# Side chains around a strand isoleucine: a minibinder for a DUF1840 protein

An isoleucine on one of the target's strands has a distinctive role at this site: the binder touches its side chain and also hydrogen-bonds to its backbone. The target is a DUF1840 domain-containing protein from Sutterellaceae, possibly just one domain of it, and the binder is a 79-residue helical miniprotein.

Target: MAVVVFRSKVSGEVIMMRNHVEPVFKEAGIIFHERGAFLAQDLPSIIASLEQVIESIAQSEVPEDEDEAKEKPAMLASVAIKTRFYALLKLLRKASDKGVNVHWEPLT

Starting binder: PPSLLEQMEQLLRSFGLEDNPEARQYRSLFAALVSEYERAGGITPERERYLREVFRAIARALARENGLDPDAVEAFFNQ

Co-folded model of the target and the binder:
């Protein structure tokens, strides 16, 4: 439905669709309330969990030869998932390197 | 009058970001959101206000990522 905005003091904002973030965070074991925060000290483990889930999704969505190739949504989804999360992971990594928190909220 | 998506494309052209991969991803995100609202009963004034806030947030994010002056972003929206 709405978009979510991720922010840190050391980088620009990352805007994402909530319905794209929610299933990835759920699989990674991250509680995704309407707004929230990652403490700087937790960022390395959060990043590792997200990277693991994103890679698993990308691999599991490689299209089989005989699937509905015209819809290739599985292959496009796997490319889109890594591309879709690239900016967020970059924001999280920079925040982790600089020792700052990350927070998210609905766009107001 | 140009649509919201056309306005976003105009902004991307004015900043030289038409072929920027992150800008293309944000354009796709914005187009999907506009389409979702059109299917869900249309773009009411409240939804249009929200879409303009999303557009402005995207413009700021792209400007910062690409080293552009945030004041140039505001000038685009204030012209």
């Amino acid at each position: 439905m709405a978009v979510v905005v991720f922010r840190s003091k050391v980088s620009g904002e990352v805007i994402m669709m909530r319905n794209h973030v929610e299933p990835v965070f759920k699989e990674a074991g991250i509680i995704f309330h309407e707004r929230g925060a990652f403490l700087a000290q937790d960022l390395p483990s959060i990043i590792a969990s997200l990277e693991q889930v994103i890679e698993s999704i990308a691999q599991s969505e490689v299209p089989e030869d005989e699937d509905e190739a015209k819809e290739k949504p599985a292959m496009l989804a796997s490319v889109a998932i890594k591309t879709r999360f690239y900016a967020l992971l970059k924001l999280l990594r920079k925040a982790s390197d600089k020792g700052v928190n990350v927070h998210w909220e609905p766009l107001t | 009058p140009p649509s919201l998506l056309e306005q976003m494309e105009q902004l991307l052209r004015s900043f030289g970001l038409e072929d920027n991969p992150e800008a293309r991803q944000y354009r796709s995100l914005f187009a999907a959101l506009v389409s979702e609202y059109e299917r869900a009963g249309g773009i009411t004034p409240e939804r249009e206000r929200y879409l303009r806030e999303v557009f402005r947030a995207i413009a700021r994010a792209l400007a910062r990522e690409n080293g552009l002056d945030p004041d140039a972003v505001e000038a685009f929206f204030n012209q």

That isoleucine is the target's I15, and the binder approaches it with helices 2 and 3. Every structure here is computed, as is every verdict on whether a change helps binding, hurts it or leaves it alone. Replacements are always in the binder, and each mutant is built from and compared with the best design so far.

## Around the target's G12 to I15

The first mutant combines E36V and R64Y. E36, on helix 2, grazes the target's M1, while R64, on helix 3, rests against its G12. The pair ranks far lower, and no reliable complex emerges. Both replacements remove a surface charge, but their effects cannot be separated.

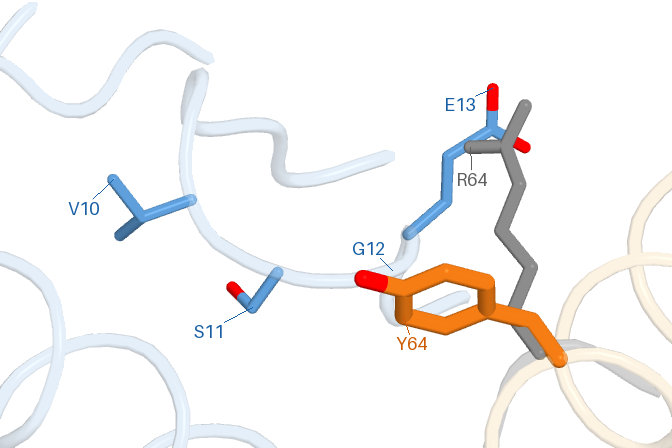
R64Y laid onto the earlier pose near target V10 to E13, with the old side chain gray, the new one orange and target residues blue. In every panel, a dashed line is a polar contact in that particular model; the discussion ignores those that don't recur across predictions.

I58T alters a helix 3 residue that lies against the target's I15. It scores far below the starting design, and its placement is uncertain. Threonine keeps the branched shape but is smaller and polar, probably a poor match for a hydrocarbon neighbor.

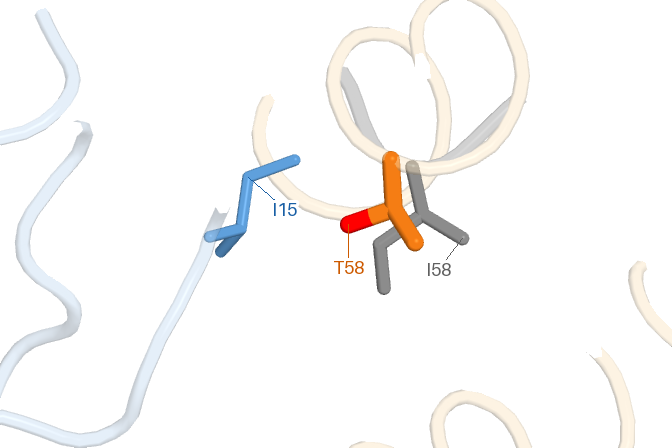
I58T laid onto the earlier pose beside target I15.

Y26, on helix 2, touches the target's I15 and hydrogen-bonds to its backbone. Y26L is predicted to weaken binding greatly, with no trustworthy arrangement of the chains. Leucine is hydrophobic, but it likely misses both the ring's reach and the hydroxyl.

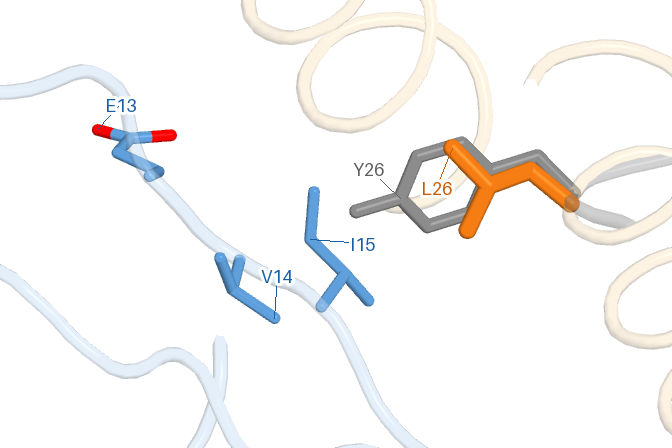
Y26L laid onto the earlier pose beside target E13, V14 and I15.

## Along helix 3

E53D shortens a side chain that brushes the target's L107 and T108. This mutant ranks lower. D53 only skims L107, although binder L33 gains contact with target M17. Lost reach may matter, but such faint contacts explain little.

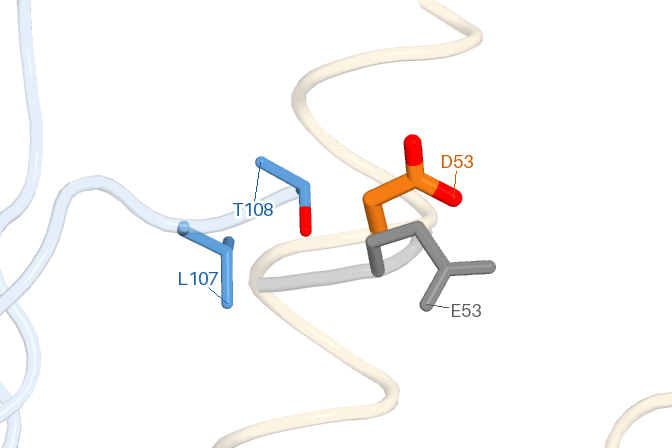
E53D near target L107 and T108.

E65Q neutralizes a residue that forms a salt bridge with the target's K90. Predicted binding is essentially unchanged, so the starting design stays. Q65 just grazes target E13, while binder R64 leaves G12 to pair with E13, and binder Q25 meets target R84. These gains may offset the lost bridge, or it may contribute little.

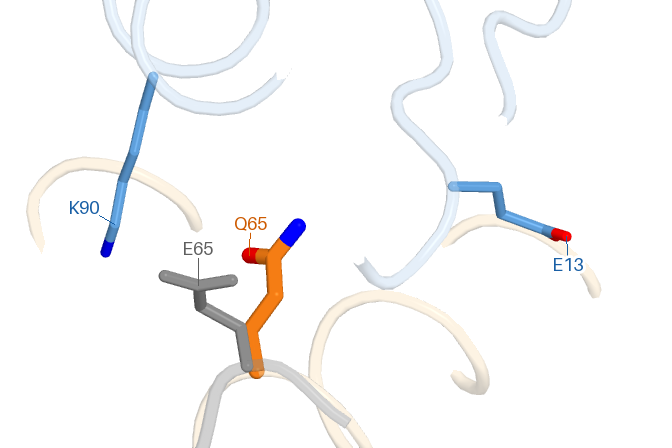
E65Q with target E13 and K90.

A57R puts a long, positive side chain where alanine touches the target's L107. It is predicted to stabilize the complex and becomes the best design so far. R57 keeps the L107 contact and adds a salt bridge to target E13. Elsewhere, binder Y50 moves its backbone hydrogen bond from target V3 to L107, and Q25 loses its bond to target T83. Arginine probably suits this spot because its stem can cover nonpolar surface while its tip reaches an acid.

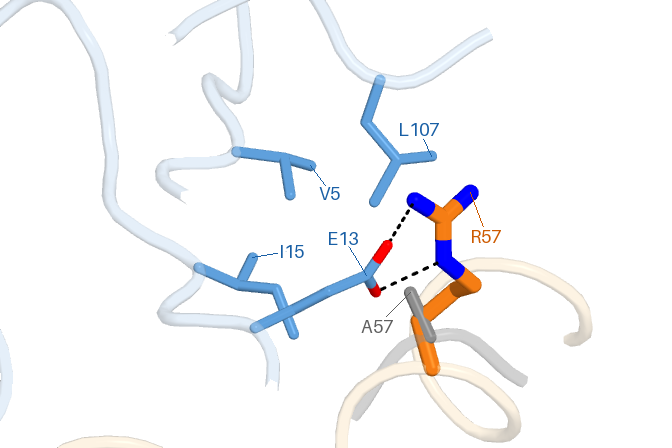
A57R among target V5, E13, I15 and L107.

One turn along, A61 makes only slight contact with the target's E13. A61V scores above the A57R design and is carried forward. V61 now sits against target I15, plausibly filling space that alanine leaves open. Binder Y50 regains its contact and hydrogen bond with target V3, and A32 reaches target M17, while the E65 bridge to K90 disappears.

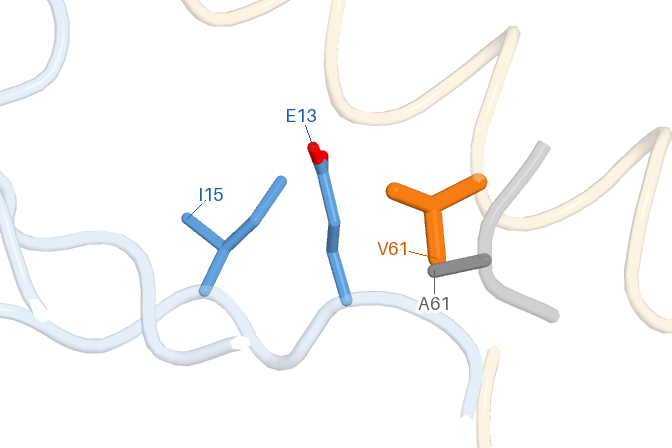
A61V beside target E13 and I15.

## A loop outside the interface

N20D changes a binder loop residue with no consistent target contact. The mutant ranks about level and is not kept. D20 also stays clear of the target, which probably explains the indifference to its charge.

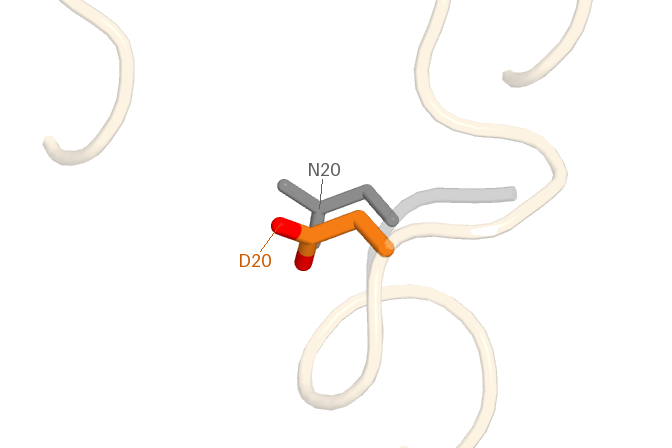
N20D, with no target residue close enough to draw.

## Where the target's two ends meet

Y50F removes the hydroxyl from a helix 3 tyrosine that touches the target's M1, V3 and L107 and hydrogen-bonds to the backbone of the latter two. It is predicted to weaken binding. F50 still lies against V3 and L107 and adds T108, and binder L33 reaches V3, but both hydrogen bonds are gone. The ring alone seems insufficient.

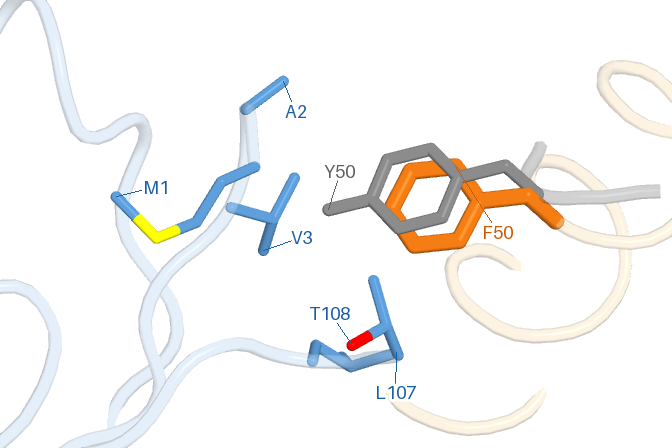
Y50F among target M1, A2, V3, L107 and T108.

V54L and R57H come together. V54 nestles against the target's V3 and L107, while R57 bridges to E13 and touches I15 and L107. The mutant scores far below the best design so far and yields no dependable complex. Leucine may crowd its neighbors, and the shorter, mostly neutral histidine may miss E13, but neither is tested alone.

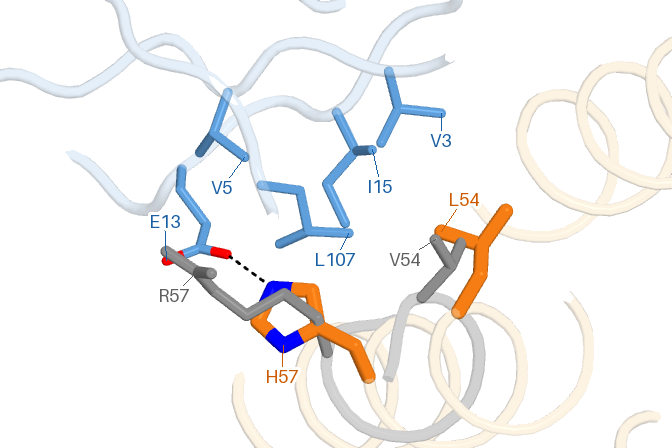
V54L and R57H with target V3, V5, E13, I15 and L107.

## The rim and the strand backbone

E36I replaces a glutamate that, in the best design so far, hydrogen-bonds to the target's N19. It is predicted to destabilize the complex. I36 contacts target M1 instead, apparently a poor trade for the polar interaction.

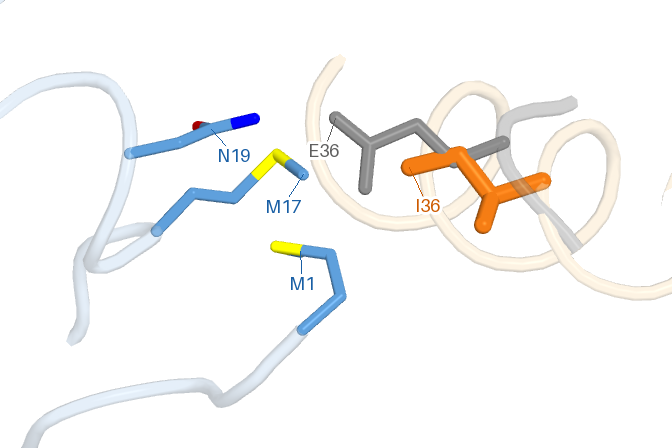
E36I near target M1, M17 and N19.

Q25, on helix 2, leans on the target's T83 and is again hydrogen-bonded to its backbone. Q25H ranks much lower. H25 bonds to the backbone of target I15 and R84 and touches M16 and R84. Binder E22 gains a salt bridge to target K90, but Y50 loses its bond to L107, and R57 ends up near the target's like-charged R7. Leaving T83 and disturbing other contacts may outweigh the new bonds.

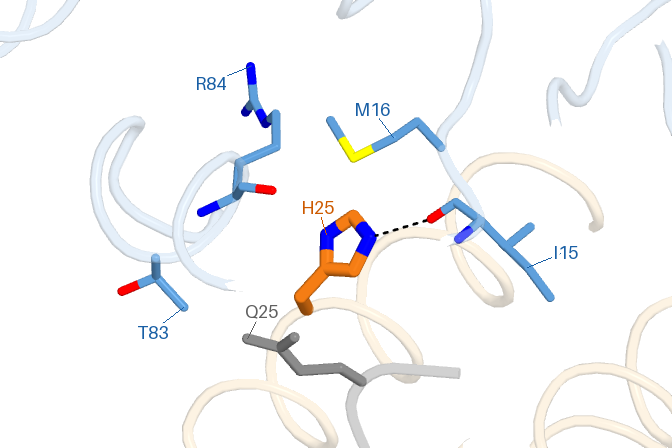
Q25H among target I15, M16, T83 and R84.

Y50E puts an acid in place of the ring that bonds to the target's V3 and L107. Predicted binding weakens sharply. E50 merely brushes target M1, A2 and V3, binder Q25, A32 and R57 each lose a nonpolar contact, and R57 again nears target R7. Losing the ring as well as the hydroxyl likely explains why this fares worse than Y50F.

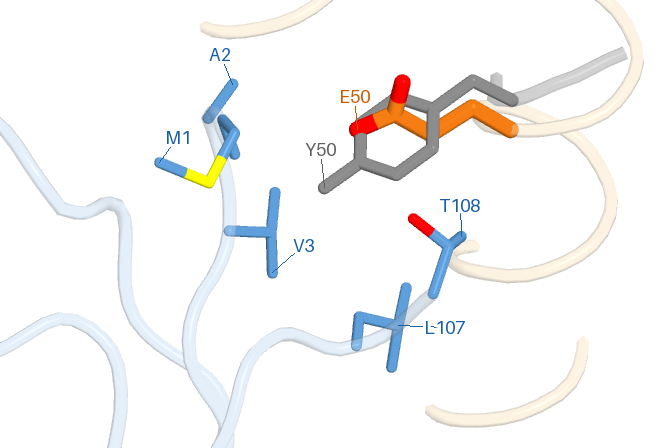
Y50E among target M1, A2, V3, L107 and T108.

## Facing the target's I15 and T83

In the best design so far, I58 touches the target's I15 only lightly. I58K scores far below that design, and its docking is unresolved. A charge may be hard to accommodate beside this nonpolar residue.

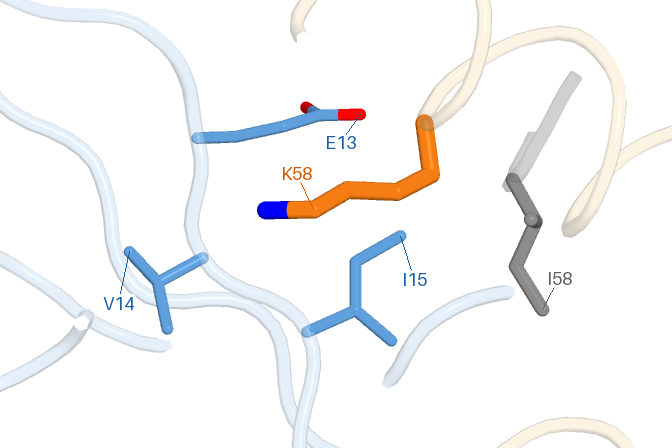
I58K beside target E13, V14 and I15.

I58W offers a large aromatic side chain at the same light contact. The predicted complex is greatly destabilized, again without a credible placement. Taken with threonine and lysine, this suggests a need for both modest size and nonpolar character, perhaps partly to support the binder's own fold.

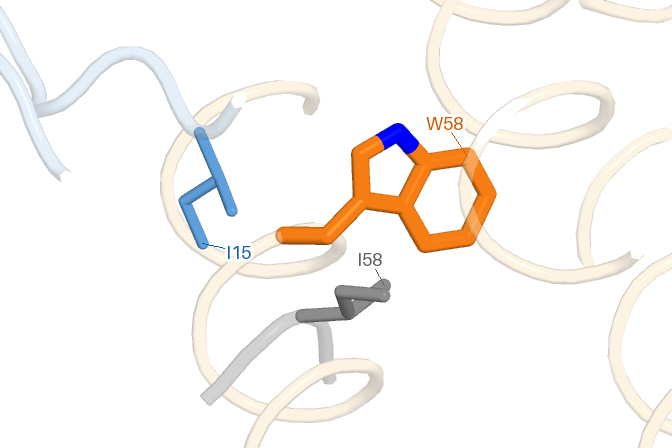
I58W beside target I15.

Q25Y swaps the glutamine that engages the target's T83 for a ring. It ranks lower, though less severely than Q25H. Y25 bonds to the backbone of target I15 and rests on R84. Both rings abandon T83, suggesting that the slim, flexible amide fits better.

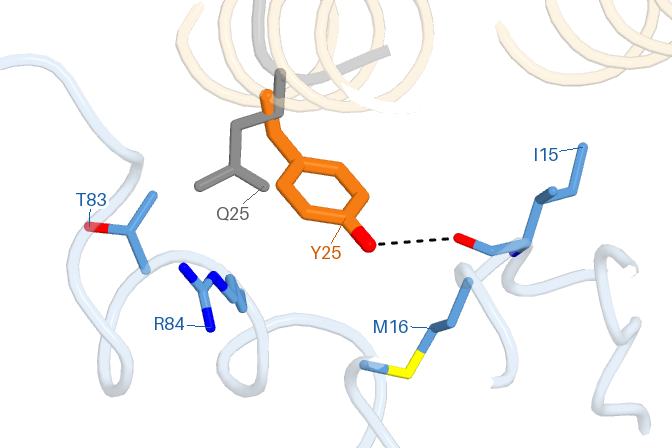
Q25Y among target I15, M16, T83 and R84.

Y26Q puts an amide in place of the tyrosine that covers and bonds to the target's I15. It is predicted to weaken binding substantially. Q26 hardly reaches I15, and binder Y50 loses its bond to target L107. Since leucine also fares badly, the position seems to need ring and hydroxyl together.

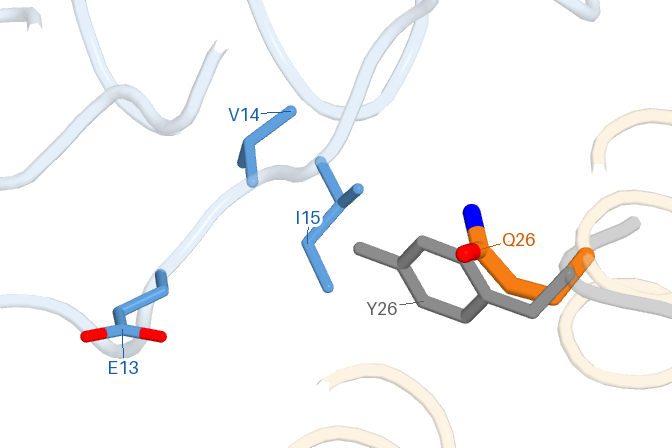
Y26Q beside target E13, V14 and I15.

## The flanks at M17 and L107

A32E and E53K arrive together. A32 touches the target's M17, and E53 now lies against its L107. The mutant ranks higher, and both replacements are kept. E32 retains M17 and adds a hydrogen bond to target H20, while K53 shifts onto target T108. Long side chains with charged tips plausibly suit these edges, though neither can be credited alone.

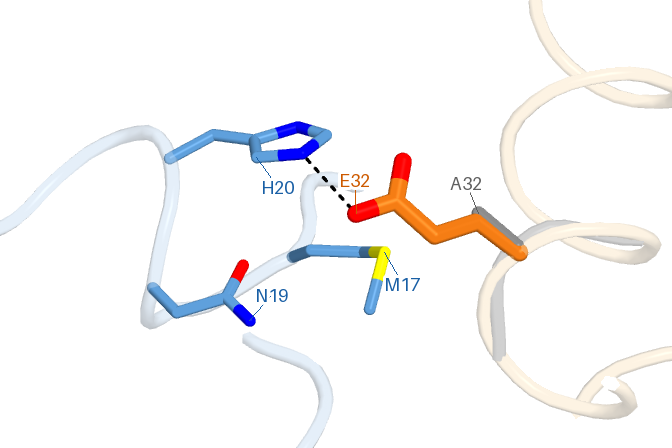
A32E near target M17, N19 and H20.

## What this target wants

The best design overall carries A32E, E53K, A57R and A61V. It ranks far above the start, and its interface is predicted with confidence.

Final binder: PPSLLEQMEQLLRSFGLEDNPEARQYRSLFAELVSEYERAGGITPERERYLRKVFRRIARVLARENGLDPDAVEAFFNQ

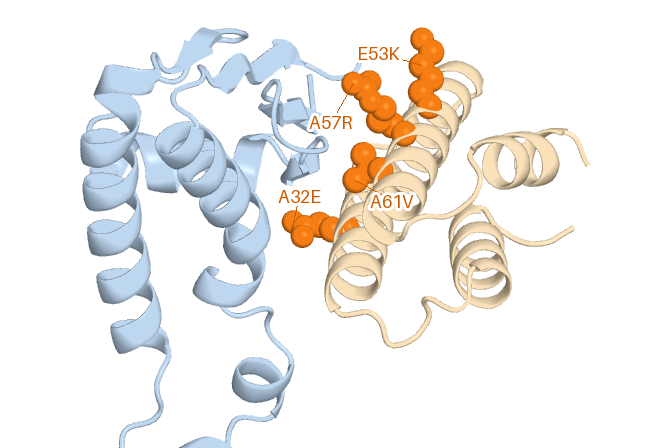
The final complex, with the target pale blue, the binder pale orange and the side chains that differ from the start as orange spheres.

The predictions favor a nonpolar center with well-placed hydrogen bonds to the target's backbone. Binder Y26 and Y50 each supply a ring and a hydroxyl, the first at target I15 and the second at V3 and L107. Compact hydrophobic residues, I58 and V61, suit I15, and glutamine at binder position 25 suits T83. Binder L29, L33 and V54 cover target I15 to M17, V3 and L107, though none is varied alone.

Around that center, the predictions favor long polar side chains: R57 reaching across nonpolar surface to target E13, the E32 and K53 pair at H20 and T108, and glutamate over isoleucine at position 36. Binder positions 20 and 65 tolerate the mild changes tried. The predictions argue against replacing either tyrosine, putting a ring at 25, shortening 53 to aspartate, or making 58 polar, charged or bulky.